The target was a phosphopantetheine-binding protein from Paenibacillus, or possibly one domain of it. Its site was a largely helical surface, with exposed valine and leucine side chains, a lysine beside them and several glutamates nearby.

The target sequence was: MSETKQRLLNLLQENNLIKESDIPSIDEKGLTTLGINSLTFVKIIVLIEEEFNIVFEDMELNFELFSSLEEIVTMIERKL

The binder was a nanobody, which began as: QVQLQESGGGLVQAGGSLRLSCAASGNIDNIIYRGWYRQAPGKEREFVASIIRRDRTFYADSVKGRFTISRDNAKNTVYLQMNSLKPEDTAVYYCAVGVRRAGLPYRTEDYWGQGTQVTVSS

The two are predicted to dock like this:
Amino acid sequence: MSETKQRLLNLLQENNLIKESDIPSIDEKGLTTLGINSLTFVKIIVLIEEEFNIVFEDMELNFELFSSLEEIVTMIERKL
Amino acid sequence: QVQLQESGGGLVQAGGSLRLSCAASGNIDNIIYRGWYRQAPGKEREFVASIIRRDRTFYADSVKGRFTISRDNAKNTVYLQMNSLKPEDTAVYYCAVGVRRAGLPYRTEDYWGQGTQVTVSS
């Protein structure tokens, strides 16, 4: 597991956005199947930008982009 | 450690306007997001609007074009301008902030206000 992926999972878990019990299956489920909605989507964006000191562009901010954990990790790493 | 005080709610006719305010006090260093949420009777709390770093804003689809979030850093206050109000906007409106504390990796502390009632009559 990459350092970026581990940091992202820690971030989500410590903010009660995913359950510890979901971590083993999170690659298969993605974040959208774990209950991300408009309430939590903005919070997740903010948390990622703060943790990694990055800024998402407006075109990157769509709900479908966050359907895959690997896509989120790839996007984060591209901006580091 | 953070206290939030909402104001500006009330009774208004459909089509009218209200402006909500939320003043933050206490240990308010490092607020990383500010937002408005609402809860109608018998429904779950839902997102309305937020303002984050660099004054980027997000809105629920149901309020886009009618509501505007803004802030005044000198007063540590966030505002929600609500125009073209509909009976469906009737709810208790809550402000919330997320604070990042040094020494707590990853963790953000969320604080909520007590809520202010908005009632829109038809």

All the structures and binding outcomes I will describe were computed, and none was measured. Residues are numbered sequentially along each chain, without an antibody numbering scheme.

At the outset, the nanobody's framework residues Y37 and F47 covered target L39, while CDR1 and CDR2 lay over target V42 and V46, and CDR3 reached across to target E14 and N15. Each mutant was made from the best design so far, which I will call the parent.

We begin with R53Y and R56F, which replaced two CDR2 arginines that formed salt bridges with target E50 and E49, respectively. Judged against the parent, the pair conferred essentially no change in predicted binding. The nanobody sat differently, however, with Y53 against target I45 and L61 and its F56 among target F41, F63 and F66. New hydrophobic packing may have offset the lost charge pairs. The parent stayed.

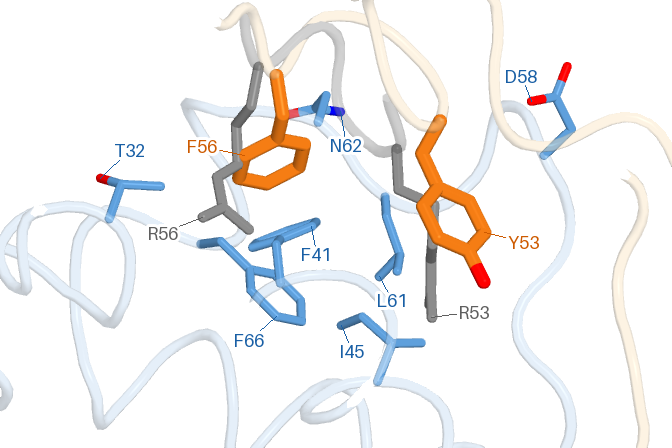
R53Y and R56F near target F41, I45, L61 and F66, with the old binder laid onto the new pose (old side chains gray, new ones orange, target residues blue). The close-ups each come from a single predicted structure, whose polar contacts are dashed; the discussion ignores those that don't recur across predictions.

Next came S50E with R107A. Binder S50 only grazed target V42, and R107 brushed target E14 and N15. This mutant was predicted to bind far less avidly than the parent. It had no reliable pose, so there were no new contacts to inspect. A carboxylate beside a valine is a plausible cost, though the loss of arginine could also have mattered.

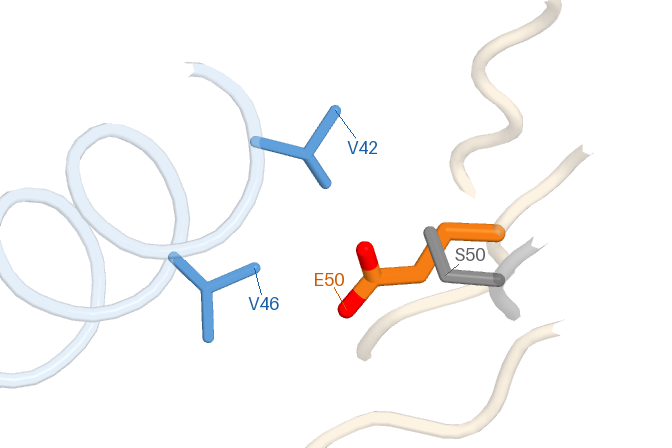
S50E beside target V42 and V46.

Y33D replaced a CDR1 tyrosine that rested on target K43 and V46. Carrying it, the nanobody was expected to bind far worse than the parent, and could not be placed with confidence. Aspartate might in principle pair with the lysine, but it probably left bare the nonpolar surface that the ring had covered.

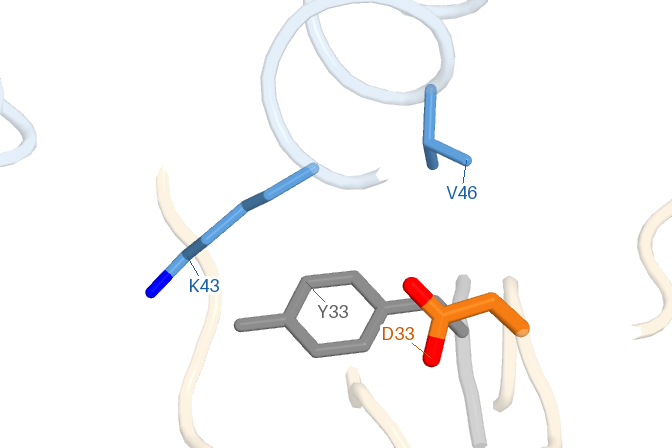
Y33D beside target K43 and V46.

S50K put a long, positive side chain where the binder's serine lightly touched target V42. It conferred greatly diminished predicted binding relative to the parent. No dependable pose emerged, and my inference is that this position had too little room for lysine, with burial of its charge perhaps adding to the cost.

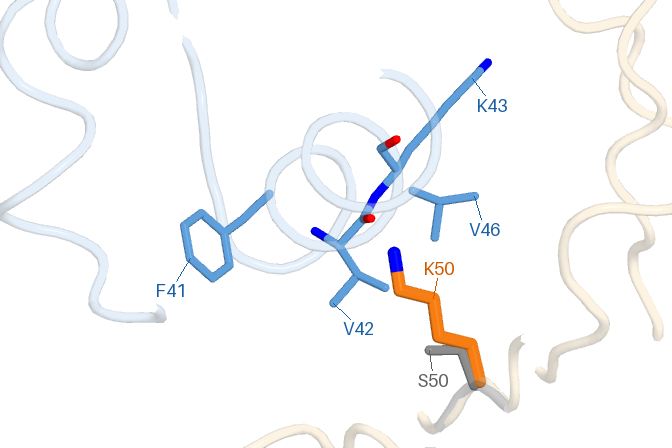
S50K laid onto the earlier design's pose, near target F41, V42, K43 and V46.

F58I and Y106R came together. Binder F58 lay against target V42 and L61, while Y106 spread over target R7, N10, L11, E14 and E51. The mutant was predicted to bind more avidly, and became the parent. I58 retained both partners. R106 kept the backbone hydrogen bond to target N15 and added salt bridges to E14 and E51, while binder R100 switched from target E51 to E50. Better charge matching is a likely explanation, although neither substitution was tested alone.

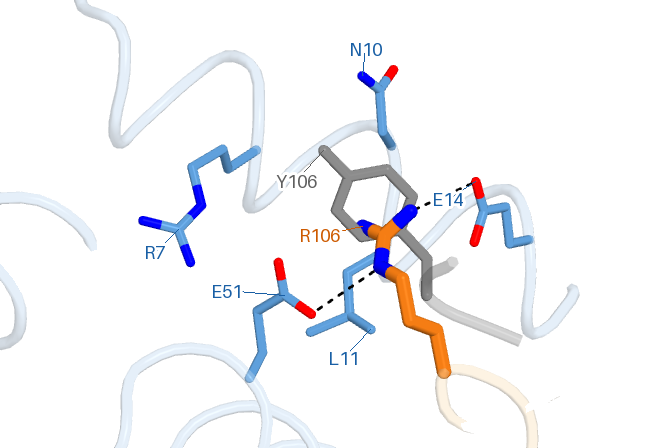
Y106R among target R7, N10, L11, E14 and E51.

D110Y replaced the CDR3 aspartate that formed a salt bridge with target K43. With this substitution, modelled binding was worse than the parent's. The tyrosine leaned on K43, and binder R100 swung back from target E50 to E51. Packing against the lysine apparently could not make up for pairing with its charge, even with new CDR2 contacts elsewhere.

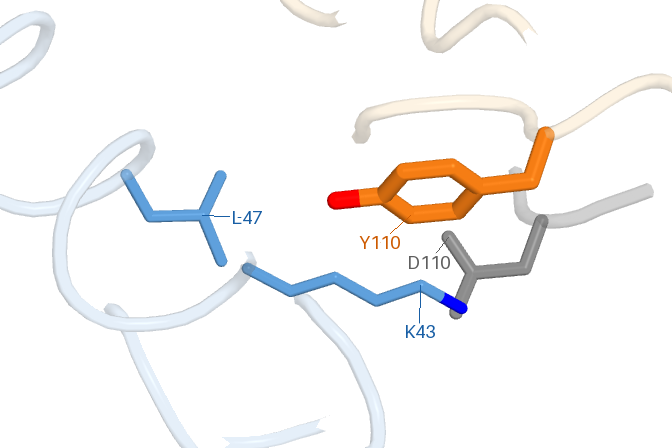
D110Y beside target K43 and L47.

Back in CDR2, R53N was paired with R56H. Binder R53 touched target E50 and hydrogen-bonded to the backbone of E49, while R56 bridged to target E49 and bonded to the backbone of F56. Against the parent, the pair conferred diminished predicted binding. Binder H56 found a hydrogen bond to target D58, but the new asparagine scarcely reached the surface. Removing both positive charges beside these glutamates probably cost more than was gained.

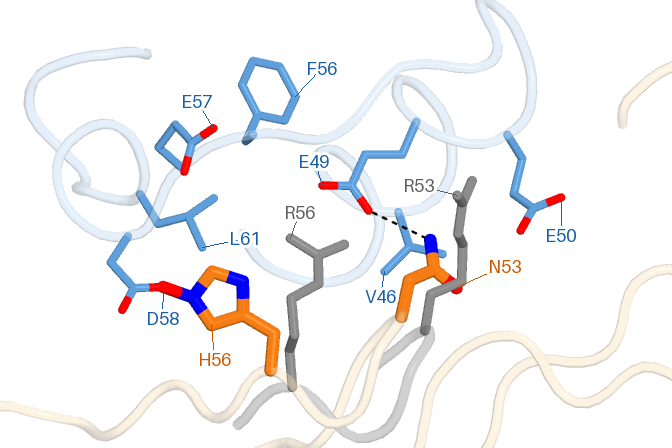
R53N and R56H near target E49, E50, F56 and D58.

I32R changed a CDR1 isoleucine that sat against target V46. This mutant was expected to bind far more avidly than the parent, and took its place. R32 formed a salt bridge with target E50, which binder R100 also engaged. Although the old contact was hydrophobic, the position evidently lay close enough to the acidic edge for a long, positive side chain to exploit it.

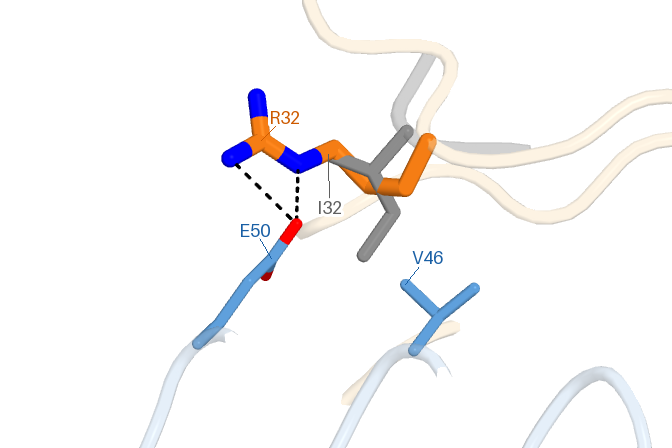
I32R beside target V46 and E50.

S50K then appeared with R107K. In this parent, S50 rested on target V42, and R107 hydrogen-bonded to the backbone of target E14. Carrying both lysines, the nanobody was predicted to bind far worse, and its placement was uncertain. S50K alone had done the same earlier, so it was probably enough to explain the result.

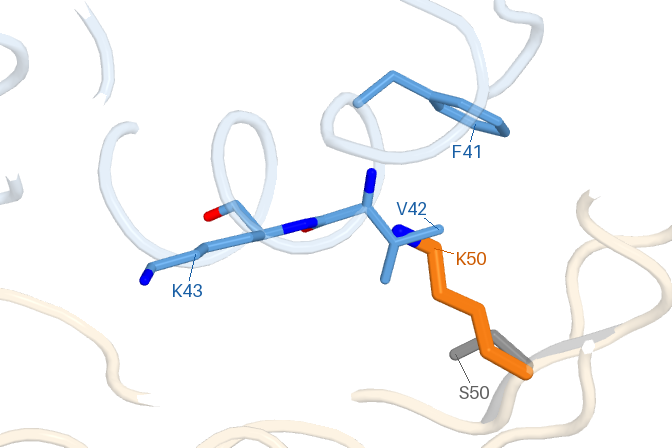
S50K laid onto the earlier design's pose, beside target F41, V42 and K43.

Y33F with S50L removed a hydroxyl from the binder ring covering target V42, K43 and V46, and enlarged the serine touching V42. Compared with the parent, these substitutions conferred much weaker predicted binding. Leucine still met V42, but F33 no longer did, and binder R53 lost a salt bridge with target E49. Crowding by leucine may have shifted the interface, though the missing hydroxyl could also have been responsible.

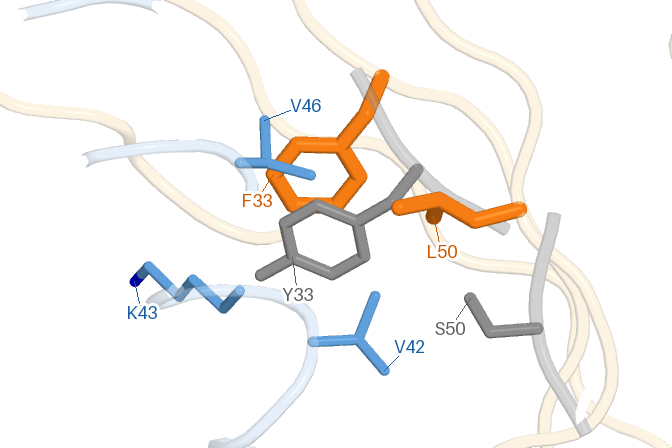
Y33F and S50L against target V42, K43 and V46.

D110K reversed the charge of the binder aspartate paired with target K43. The mutant was expected to bind far less avidly than the parent, and yielded no trustworthy pose. Tyrosine here had merely removed an attraction, whereas lysine presumably added repulsion, which would fit the larger loss.

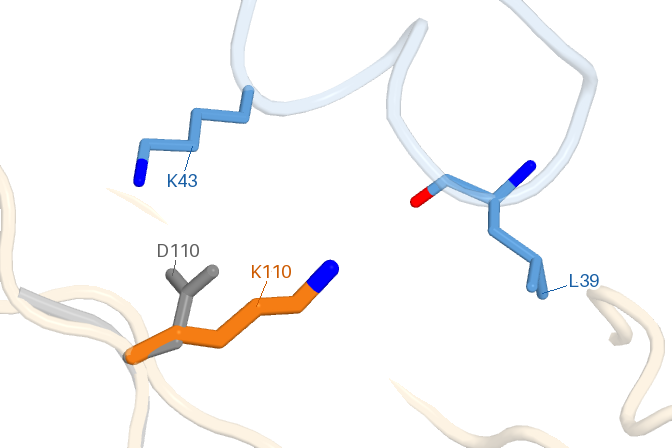
D110K laid onto the earlier design's pose, near target L39 and K43.

S50Y was combined with R106K. The binder's serine contacted target V42, and in this parent's model R106 only skimmed target E14 and N15. With both changes, computed binding was far worse than the parent's. Y50 met V42 and K106 bridged to target E51, but binder R107 lost its hydrogen bond to target E14. Those contacts hardly explain so large a drop. I suspect bulk at position 50, since every mutant enlarging it had fared badly.

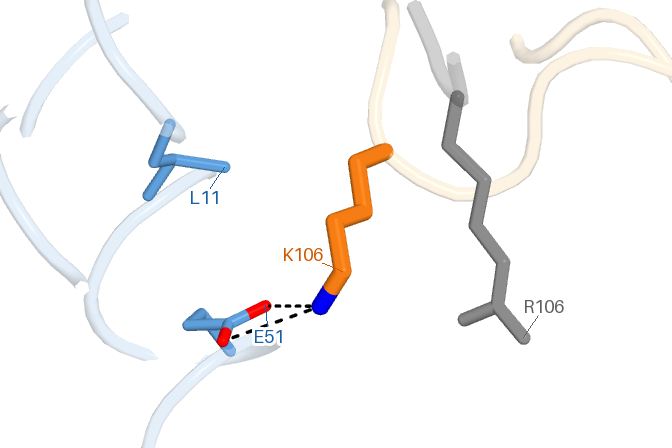
R106K near target L11 and E51.

R56H returned alongside T108I. Binder R56 engaged target E49 and the backbone of F56, while T108 made backbone hydrogen bonds to target N15 and K43. Together they conferred improved predicted binding, and this mutant became the parent. I108 preserved those bonds and added packing on target V46 and L47. H56 bonded to target D58, and binder R53 took over the bond to target F56. Fuller hydrophobic coverage may have helped, and retaining R53 may have made histidine tolerable this time, but the contributions were not separated.

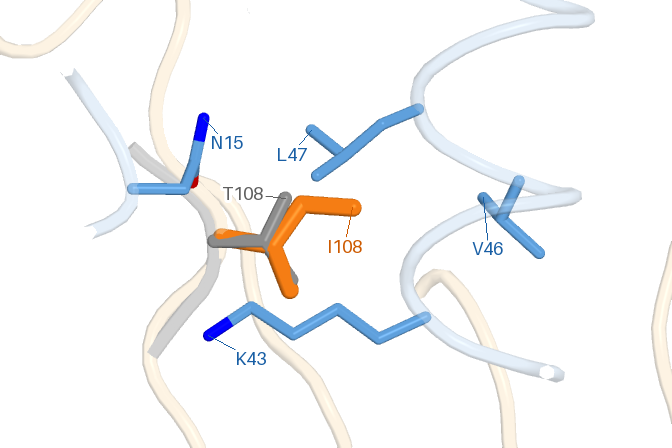
T108I among target N15, K43, V46 and L47.

I108Y put an aromatic ring in place of that isoleucine on target V46 and L47. The mutant was predicted to bind less avidly than the parent. Tyrosine kept the same partners and added a hydrogen bond to target E50, but binder R100 and R106 lost their salt bridges to target E50 and E14, respectively. The larger ring seems to have gained its bond at its neighbours' expense.

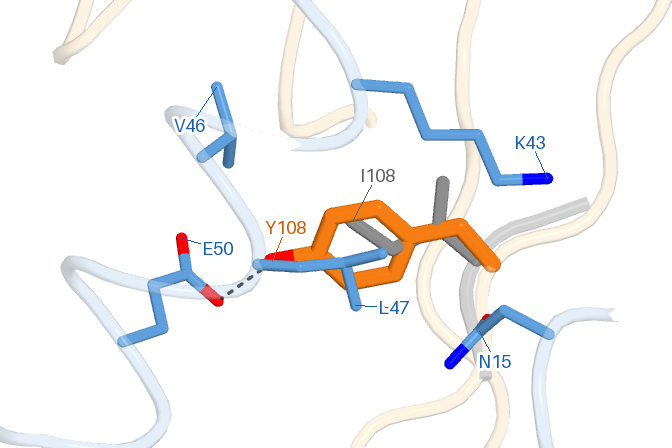
I108Y among target N15, K43, V46, L47 and E50.

R32Y and R100K changed both binder arginines that paired with target E50. Carrying them, the nanobody was expected to bind far worse than the parent. K100 maintained its salt bridge, while Y32 simply lay against target V46 and E50. That suggested the missing charge at position 32 as the main cost.

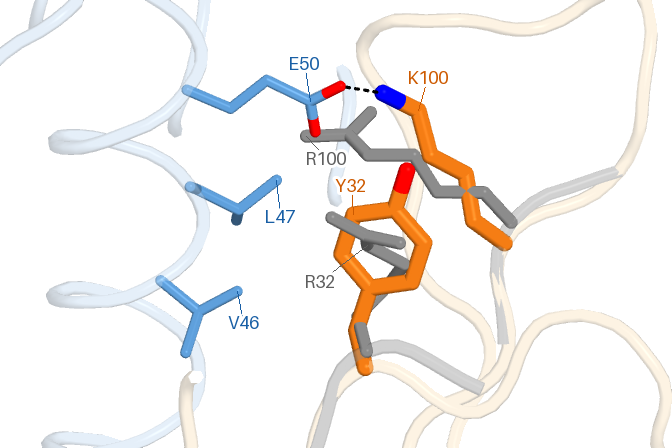
R32Y and R100K near target V46, L47 and E50.

R100K was then made alone, again replacing a partner of target E50. Judged against the parent, it conferred little change in predicted binding, and was not carried forward. Lysine preserved the salt bridge, so either positive side chain seemed adequate here. This also pointed to R32Y as the source of the preceding loss.

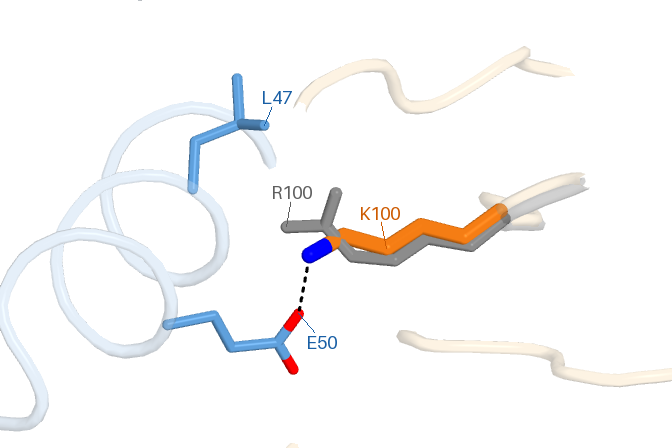
R100K beside target L47 and E50.

Y33F with I52L altered the binder tyrosine lying over target V42, K43 and V46, and the isoleucine touching V46. This mutant was predicted to bind far less avidly than the parent. Both new residues kept those partners, although binder R53 lost its contacts with target V55 and F56. The local contacts leave the size of the loss unexplained. Both mutants containing Y33F fared very poorly, hinting that the hydroxyl mattered, but neither isolated it.

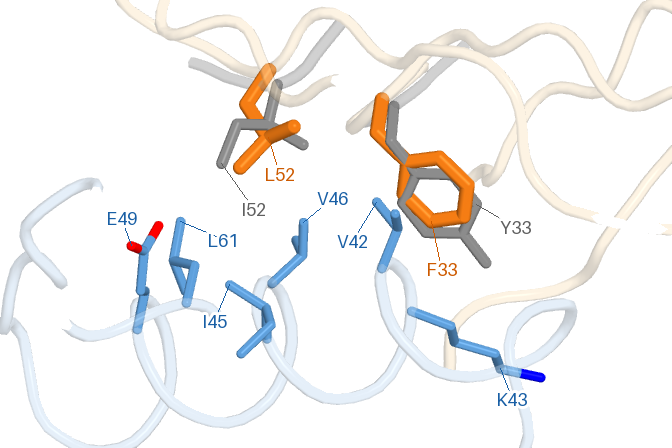
Y33F and I52L near target V42, K43, I45 and V46.

Y33W was paired with R53F. Binder Y33 covered target V42, K43 and V46, while R53 bridged to target E49, touched V55 and bonded to the backbone of F56. With these substitutions, modelled binding was worse than the parent's. Tryptophan covered the same residues as tyrosine, but F53 made no lasting contact. Losing the arginine's interactions is the simplest reading, though the larger ring may have contributed.

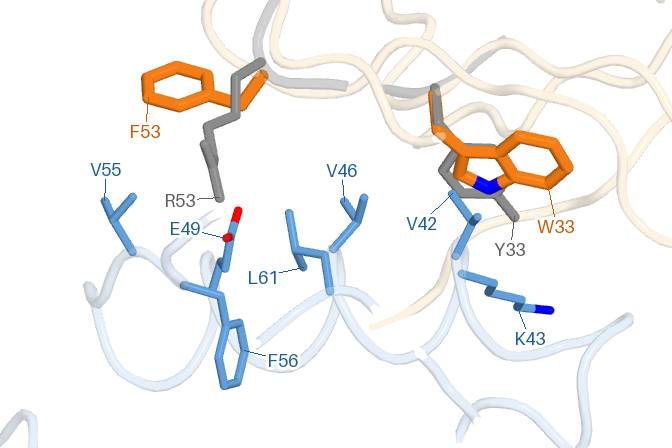
Y33W and R53F near target V42, K43, V46, E49, V55 and F56.

The best design overall therefore carried I32R, R56H, F58I, Y106R and T108I. It was predicted to bind far better than the starting nanobody, with a confidently modelled interface.

Its sequence was: QVQLQESGGGLVQAGGSLRLSCAASGNIDNIRYRGWYRQAPGKEREFVASIIRRDHTIYADSVKGRFTISRDNAKNTVYLQMNSLKPEDTAVYYCAVGVRRAGLPRRIEDYWGQGTQVTVSS

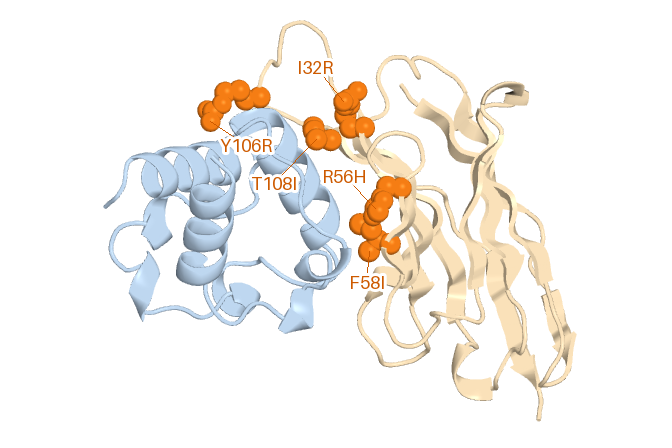
The whole final complex, with the target pale blue, the binder pale orange and the side chains that differ from the start as orange spheres.

So what did this target want from a binder? The predictions favored a closely fitted hydrophobic centre, with binder Y33, I52 and I108 covering the patch formed by target V42, V46 and L47. Beside them, a small serine at binder position 50 met target V42, Y37 and F47 covered target L39 and V42, and I58 met target L61.

Around that centre, they favored complementary charge. Arginine at binder position 32, facing target E50, gave the clearest single gain, and either arginine or lysine at 100 served the same glutamate. Binder R53 paired with target E49, R106 with target E14 and E51, and the acidic D110 with target K43, while H56 hydrogen-bonded to target D58. The support for I58 with R106, and for H56 with I108, came from pairs of substitutions.

The predictions argued against larger or charged residues at binder position 50, aspartate at 33, tyrosine at 108, and giving up the charge at 32 or 110. Less directly, they counselled keeping Y33, I52 and R53 as they were, since even mutants that preserved much of the packing could be expected to bind worse.